The surface this nanobody covers on its target, a bacterial RNA-binding S4 domain protein, takes in a hydrophobic helix face, the edge of a strand and the loops nearby.

The target sequence is: METDPNERDAKPLRLDHFLKLAGFVDTGGQAKMLIQSGEVLVNGQLETRRRRQLQPGDVIQLGEYEASVELEEDDEDDSE

The starting nanobody is: DVQLVESGGGLVQAGGSLRLSCAASGFLSEDDYLYWGRQAPGKGREWVSFITNAGGYIAYASSVKGRFTISRDNAKNTLYLQMNNLKPEDTALYYCAKGDDYDDTIIFSWGQGTQVTVSS

In silico complex, binder last:
């Protein structure tokens, strides 16, 4: 019985949320400024869109700092 | 009001492993972020890893990628950090936190921390 189908929707991890969570900035406005100033690379490419949705396998670079994104306990059974 | 209690720290030789636990008492919202950080003596606080409660997105600092694994057990309301191939540079007070996204900021509730010391 499906009581709440919306509980299955994954909330995408946005680049600006990542910067706040990792402690590089305190606010969404600061995240926007950092991203739009060209300080952030995703997978080695400049990213200026603050709402860029991060995917498993993405690597974020800011200066000498680097971080990676994964998905919790993904179903590794690619039945394809 | 959430209380966070870390455990599992200790003294370990380089190359060794430890598993940290963070027991949360109280309610964790779907909008919460579950977080591991660390602070070595004389250094600032450093983010290690987090997991989003909704959707299960995980992020790691590159200094720990491939060596540390964040996980959780929702039935026990517990966050874990499995630390493998430990290095002396990993020596720090490790703390967990709950992040709450509030009014364009994130408000953290921190645990007390558990000491990890890696000898060469």
């Amino acid at each position: 019985m499906e009581t709440d189908p919306n509980e299955r929707d994954a909330k995408p991890l946005r680049l600006d949320h990542f910067l706040k969570l990792a402690g590089f900035v305190d606010t969404g406005g600061q995240a926007k400024m950092l991203i739009q100033s060209g300080e952030v690379l995703v997978n080695g490419q400049l990213e200026t869109r603050r709402r860029r949705q991060l995917q498993p396998g993405d690597v974020i670079q800011l200066g000498e700092y680097e971080a990676s994104v994964e998905l919790e306990e993904d179903d590794e059974d690619d039945s394809e | 009001d959430v209380q966070l209690v870390e455990s599992g720290g200790g003294l370990v030789q380089a190359g060794g492993s430890l598993r940290l636990s963070c027991a949360a008492s109280g309610f964790l919202s779907e909008d919460d972020y579950l977080y591991w950080g660390r602070q070595a003596p004389g250094k600032g606080r450093e983010w290690v890893s987090f997991i989003t409660n909704a959707g299960g997105y995980i992020a790691y600092a590159s200094s720990v990628k491939g060596r540390f694994t964040i996980s959780r057990d929702n039935a026990k309301n517990t966050l874990y950090l499995q630390m493998n191939n430990l290095k002396p540079e990993d020596t720090a007070l490790y703390y967990c936190a709950k992040g709450d996204d509030y009014d364009d900021t994130i408000i953290f509730s921190w645990g007390q921390g558990t000491q990890v010391t890696v000898s060469s």

Numbering runs sequentially along each chain and follows no antibody scheme. All structures and shifts in binding are computed, and none has been checked by experiment.

At the start, the binder's CDR2 and adjacent framework cover target L13, F18 and L21 and form backbone hydrogen bonds with the target stretch from E66 to E72. CDR3 reaches target K20, L21 and G28. Each mutant is built on the best design so far and compared with it.

Binder A54 in CDR2 grazes target K11, and binder F108 in CDR3 grazes target L21. In what direction, if any, would A54D with F108Y move predicted binding? Downward, so neither is kept. D54 has no steady contact, Y108 hydrogen-bonds to the backbone of target K20, and the binder loses hydrogen bonds to target L21 and G29. These losses may outweigh the new bond, but neither replacement can be blamed alone.

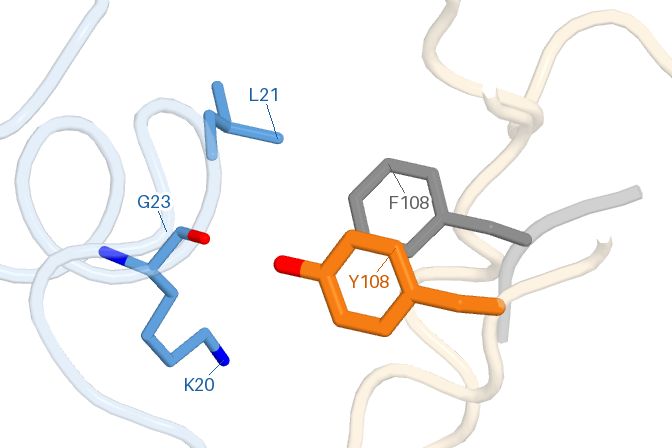
F108Y is shown near target K20, L21 and G23, with the old side chain gray, the new one orange and target residues blue. In every panel, a dashed line is a polar contact in that particular model; some don't hold up in repeat predictions, and the text doesn't count them.

In CDR2, F50 rests against target L13, F18 and L21, and binder Y57 against target P12, L13 and L71. Do F50W and Y57K make this a weaker binder? Yes, far weaker by prediction, and both are dropped. The mutant cannot be placed reliably on the target. Enlarging one ring while trading another for a charge plausibly spoils the hydrophobic fit.

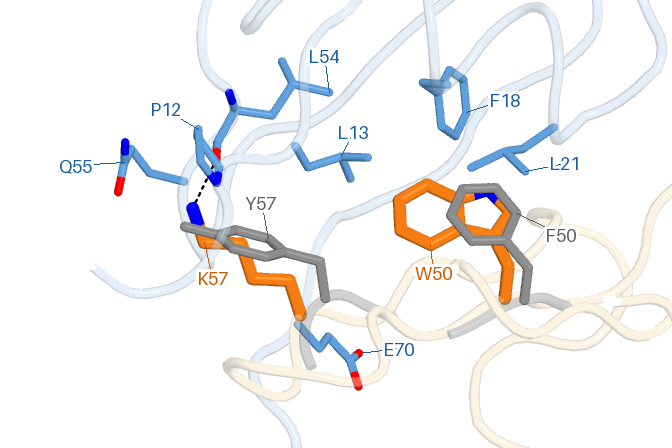
F50W and Y57K are shown with target residues including P12, L13, F18 and L21.

Is binding impaired by F50Y alone, at the binder ring that covers target L13, F18 and L21? Yes, it is predicted to be severely impaired, so F50 stays. No dependable model of the complex emerges. Tyrosine adds only a hydroxyl, which suggests that this greasy patch accommodates a polar group poorly.

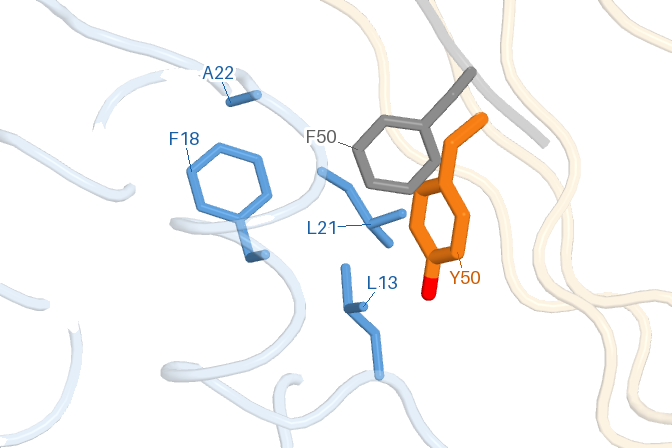
F50Y is shown beside target L13, F18, L21 and A22.

Binder Y35 in CDR1 hydrogen-bonds to the backbone of target L21, while binder A54 just reaches target K11. Which way, if any, would Y35E with A54D move binding? Upward, in the prediction, and both enter the best design so far. E35 only brushes target L21, and D54 now lies against target K11. An acid may suit that lysine, though the credit cannot be divided between the replacements.

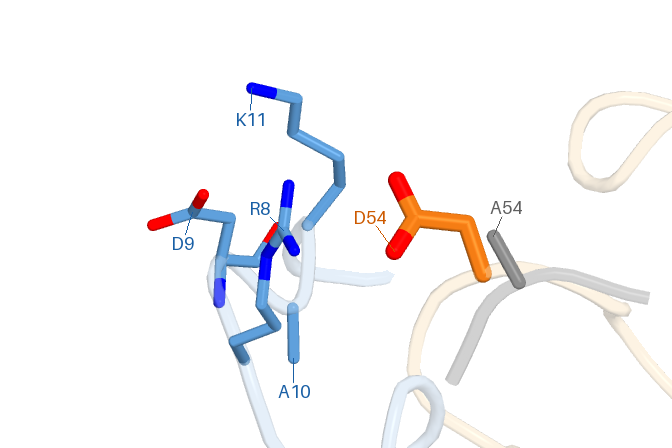
A54D is shown near target R8, D9, A10 and K11.

Binder I58 in CDR2 lies against target E70 and E72 and shares a backbone hydrogen bond with E70. Does I58K make the binder weaker? Yes, it is computed to be weaker, and I58 remains. Lysine keeps the backbone bond and the contact with target E72, but no longer packs against E70, and binder R72 loses its salt bridge to target E72. Nearby acids apparently do not make a positive charge worth the lost packing.

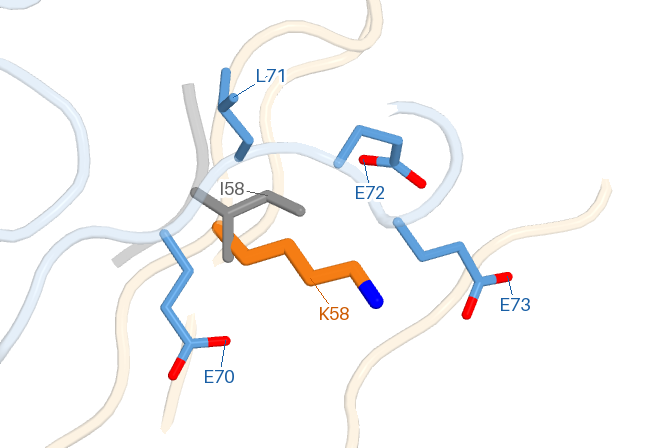
I58K is shown alongside target E70, L71, E72 and E73.

Binder E35 has only marginal contact with target L21. Is binding impaired by E35W? Yes, predicted binding suffers, so E35 is retained. Tryptophan makes no better contact with that leucine, and binder D54 slips off target K11, although binder D104 gains a hydrogen bond to target K20. The large ring seems to find little surface to bury.

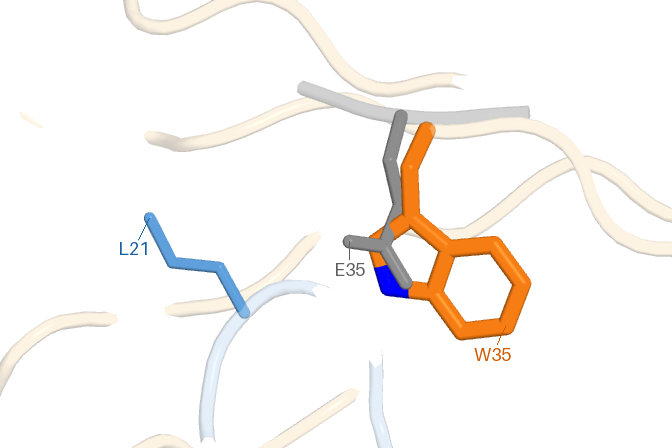
E35W is shown near target L21.

Binder A59 in CDR2 sits against target F18. In what direction, if any, would A59N shift binding? Sharply downward, by prediction, and the mutant is set aside. Its position on the target is too uncertain for contacts to be read. A larger, polar side chain probably fits badly where a methyl group meets an aromatic ring.

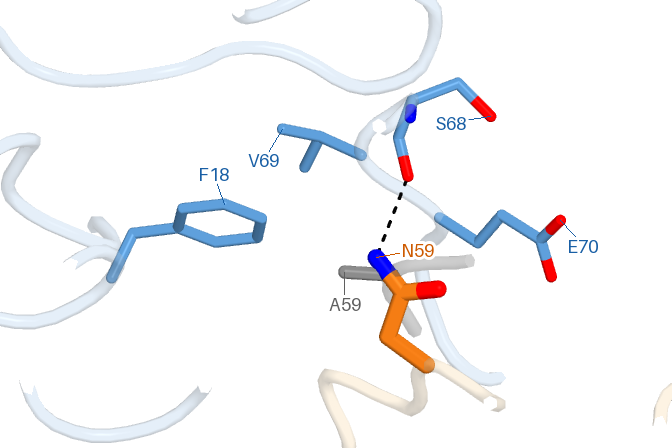
A59N is shown with target F18, S68, V69 and E70.

Binder I106 in CDR3 nestles against target K20 and L21. Does I106F give a weaker binder? Yes, weaker as modelled, so I106 stays. Phenylalanine touches the same two residues, but binder F108 loses its packing against target L21 and binder D104 its hydrogen bond to target G29. The extra bulk may displace the surrounding loop.

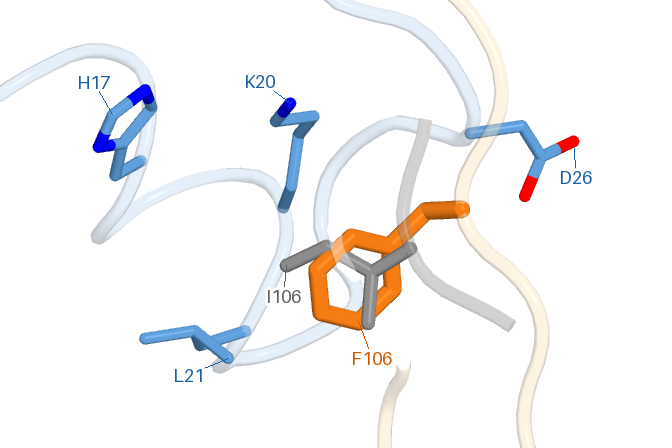
I106F is shown with target H17, K20, L21 and D26.

Is binding impaired by E35L, at the binder glutamate that skims target L21? Yes, the prediction is for impaired binding, and glutamate is kept. Leucine also only skims that residue, while the binder loses contacts with target P12 and G29. Taken with the tryptophan result, this suggests that the position prefers an acid to a hydrophobic group, though its direct contacts do not show why.

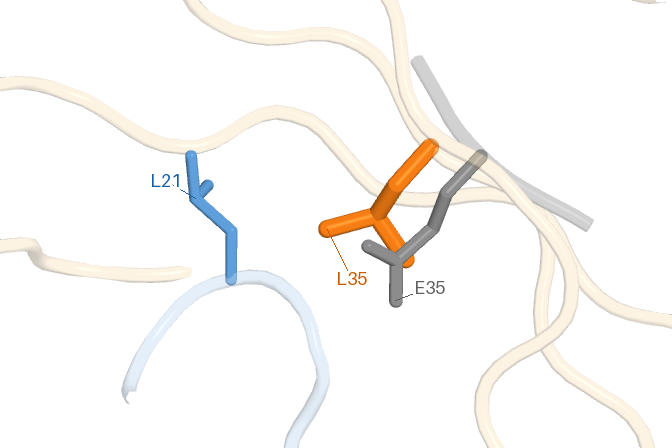
E35L is shown near target L21.

Where, if anywhere, would I106N take binding, given that this binder isoleucine leans on target K20 and L21? Steeply downward in the prediction, so it is not adopted. Asparagine scarcely reaches target K20. Binder D103 gains a hydrogen bond to that lysine, but binder D104 loses bonds to target G28 and G29. Isoleucine probably serves as a fitted hydrophobic anchor for CDR3.

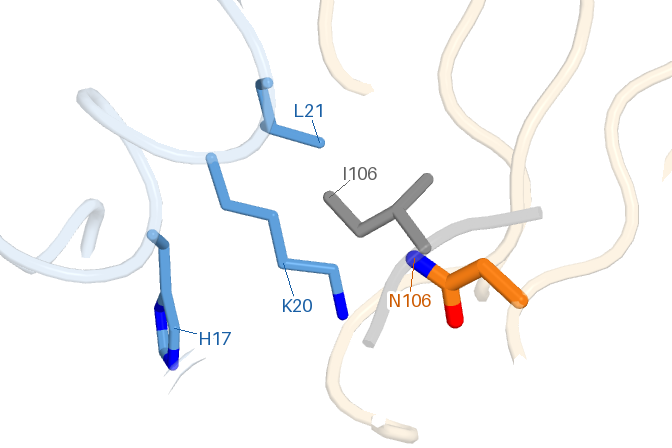
I106N is shown beside target H17, K20 and L21.

In the best design so far, binder F108 rests on target L21. Does F108N weaken the binder? Yes, it is expected to bind more weakly, and F108 remains. Asparagine finds no lasting contact, and again binder D103 gains a bond to target K20 while binder D104 loses bonds to target G28 and G29. The ring may help hold CDR3 in position.

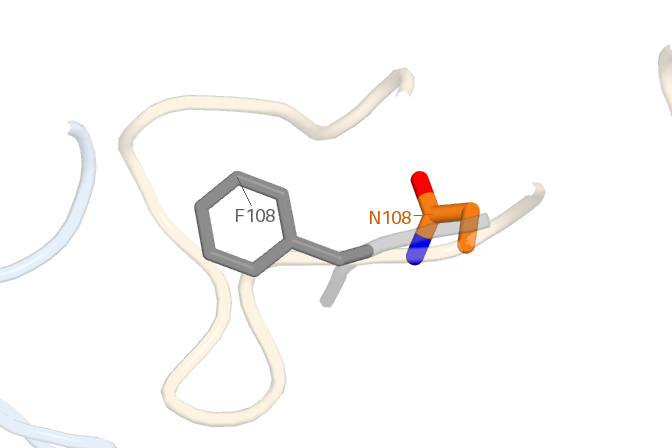
F108N is shown with the old binder laid onto the new pose and no target residue close enough to draw.

Binder F50 now contacts target A22 as well as L13, F18 and L21. Is binding impaired by F50Y with E35 and D54 present in the binder? Yes, predicted binding falls, less drastically than before, and F50 is retained. Tyrosine keeps these contacts except the one with target A22, and binder Y57 comes away from target P12. Once more, the hydroxyl appears ill suited to a nonpolar site.

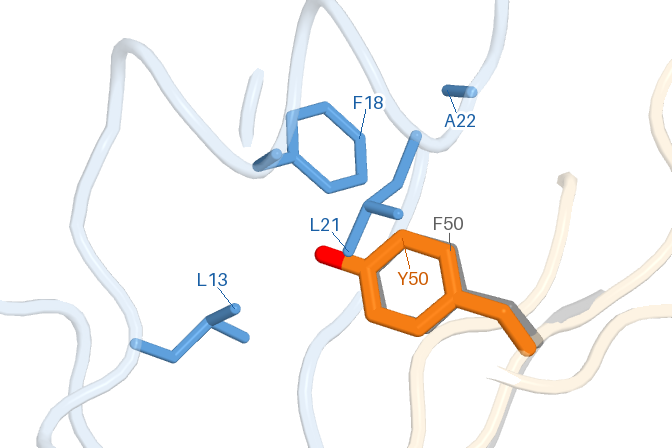
F50Y is shown among target L13, F18, L21 and A22.

Binder T52 in CDR2 lightly touches target L13 and L21. In what direction, if any, would T52F move binding? Downward, as computed, so T52 stays. The ring presses against target K11 and L13, but binder I51 and G56 lose their contacts with target E72, and binder D54 leaves target K11. Making room for it probably pushes CDR2 out of place.

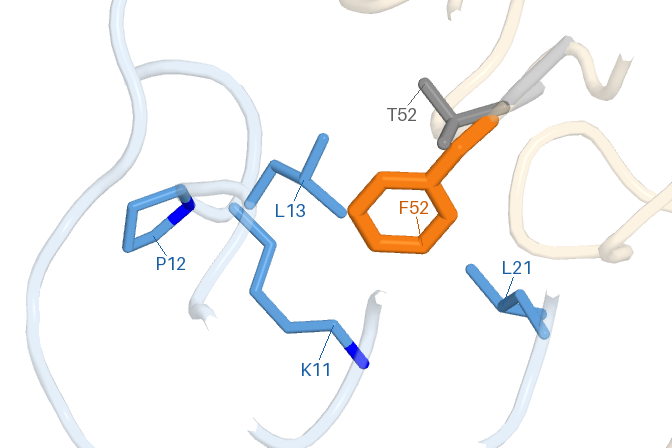
T52F is shown with target K11, P12, L13 and L21.

Binder D100 in CDR3 has no stable contact with the target. Does D100R make this a weaker binder? No, a stronger one by prediction, and it becomes the best design so far. Arginine has no stable contact either, so the interface does not explain the gain. It might ease repulsion within the acidic CDR3, or between that loop and a target that is acidic overall.

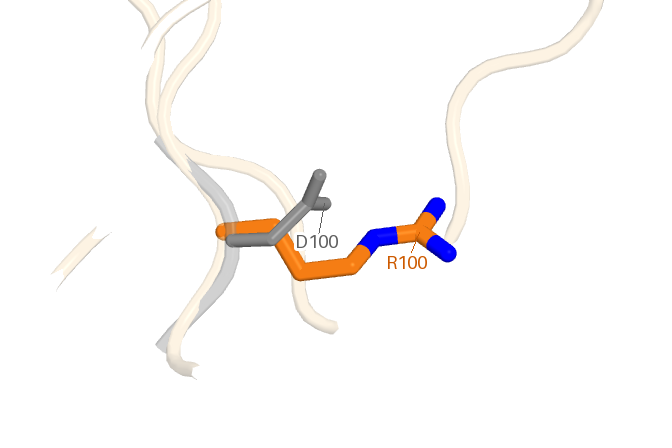
D100R is shown with no target residue close enough to draw.

Binder D54 lies against target K11, and binder I106 against target K20 and L21. Is binding impaired by D54T with I106D? Yes, heavily, according to the prediction, and neither is carried forward. T54 merely brushes target A10 and K11. Binder D106 forms a salt bridge with target K20, but binder D104 loses its hold on target T27 and G28. Loss of the hydrophobic anchor would fit the I106N result, although D54T may contribute.

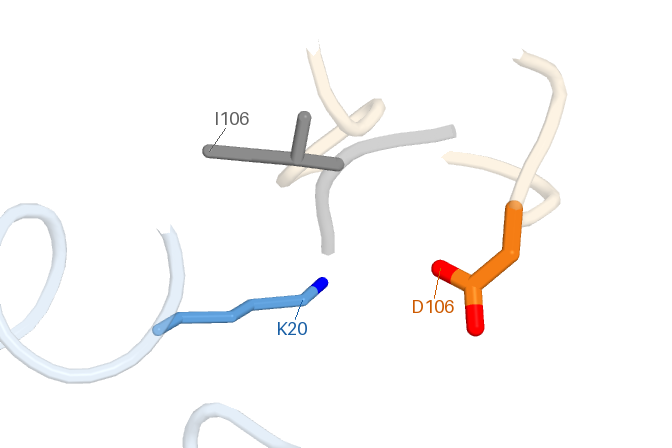
I106D is shown near target K20, with the old binder laid onto the new pose.

Binder N53 in CDR2 makes no persistent contact with the target. Which way, if any, would N53L move predicted binding? Upward, and the replacement joins the best design so far. Leucine also finds no steady partner on the target, so contacts leave the result unexplained. An effect on the shape of CDR2 is one possibility.

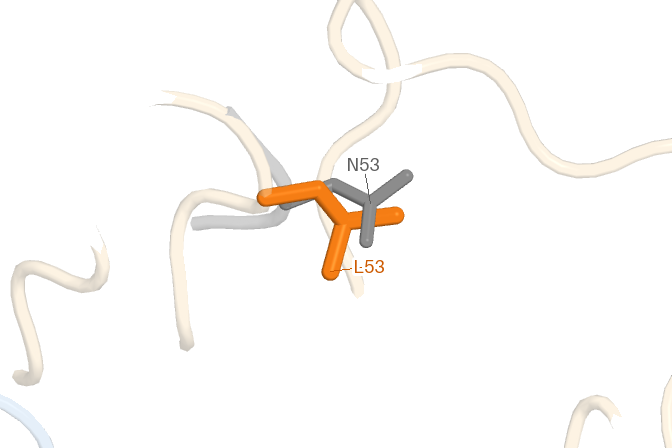
N53L is shown with no target residue within drawing distance.

Binder F108 now only grazes target K20 and L21. Does F108M produce a weaker binder? Yes, weaker in the model, so F108 is kept. Methionine has no steady target contact. Among other shifts, binder D101 trades target K11 and H17 for K20, and binder D104 loses a backbone bond to target G28. A flexible hydrophobic chain may support the loop less well than a ring.

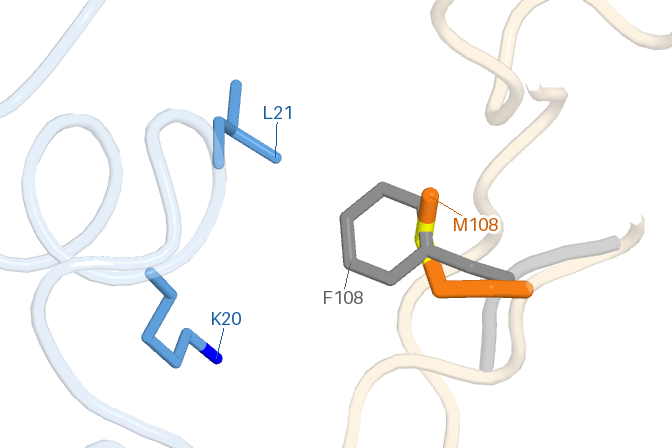
F108M is shown near target K20 and L21.

Is binding impaired by F108Y alone, at the same binder ring on the fringe of target K20 and L21? No, it is predicted to be about the same, and the best design so far keeps F108. Tyrosine hydrogen-bonds to the backbone of target L21 without evident benefit. Set beside asparagine and methionine, it suggests that the aromatic ring is what counts here.

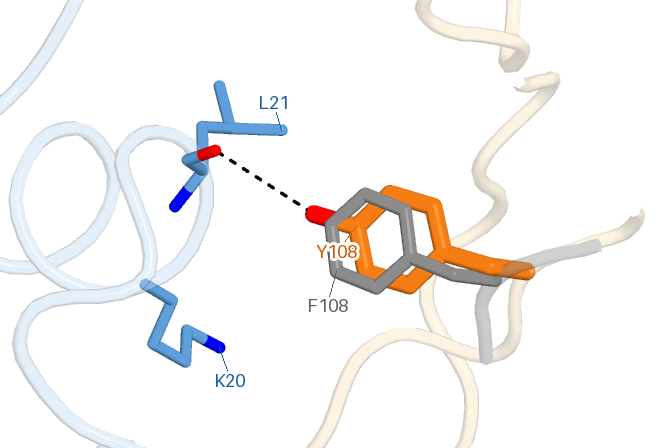
F108Y is shown near target K20 and L21.

The best design overall carries Y35E, N53L, A54D and D100R. It is predicted to bind far better than the starting nanobody, and its interface is modelled with confidence.

Its sequence is: DVQLVESGGGLVQAGGSLRLSCAASGFLSEDDYLEWGRQAPGKGREWVSFITLDGGYIAYASSVKGRFTISRDNAKNTLYLQMNNLKPEDTALYYCAKGRDYDDTIIFSWGQGTQVTVSS

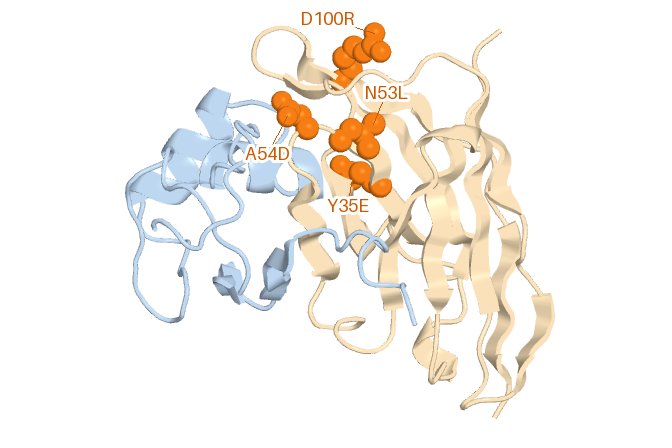
The whole final complex is shown with the target pale blue, the binder pale orange and the side chains that differ from the start as orange spheres.

For this target, the predictions favor a closely fitted nonpolar cover over its P12, L13, F18 and L21, supplied by binder W47, F50, Y57 and A59. Phenylalanine is preferred at binder position 50 and the small alanine at 59. Alongside, binder G56, I58, Y60 and S62 pair with the target backbone from E66 to E72, with isoleucine preferred over lysine at 58. In CDR3, they favor isoleucine at 106 against target K20 and L21 and an aromatic ring at 108, probably to keep binder D104 against target G28 and G29.

The predicted gains lie outside this core, with acids at binder positions 35 and 54, introduced as a pair, and with leucine at 53 and arginine at 100, neither of which steadily touches the target. The predictions argue against polar groups at binder positions 50, 59 and 106, extra bulk at 52 and 106, leucine or tryptophan at 35, and new contacts that come at the expense of existing backbone hydrogen bonds.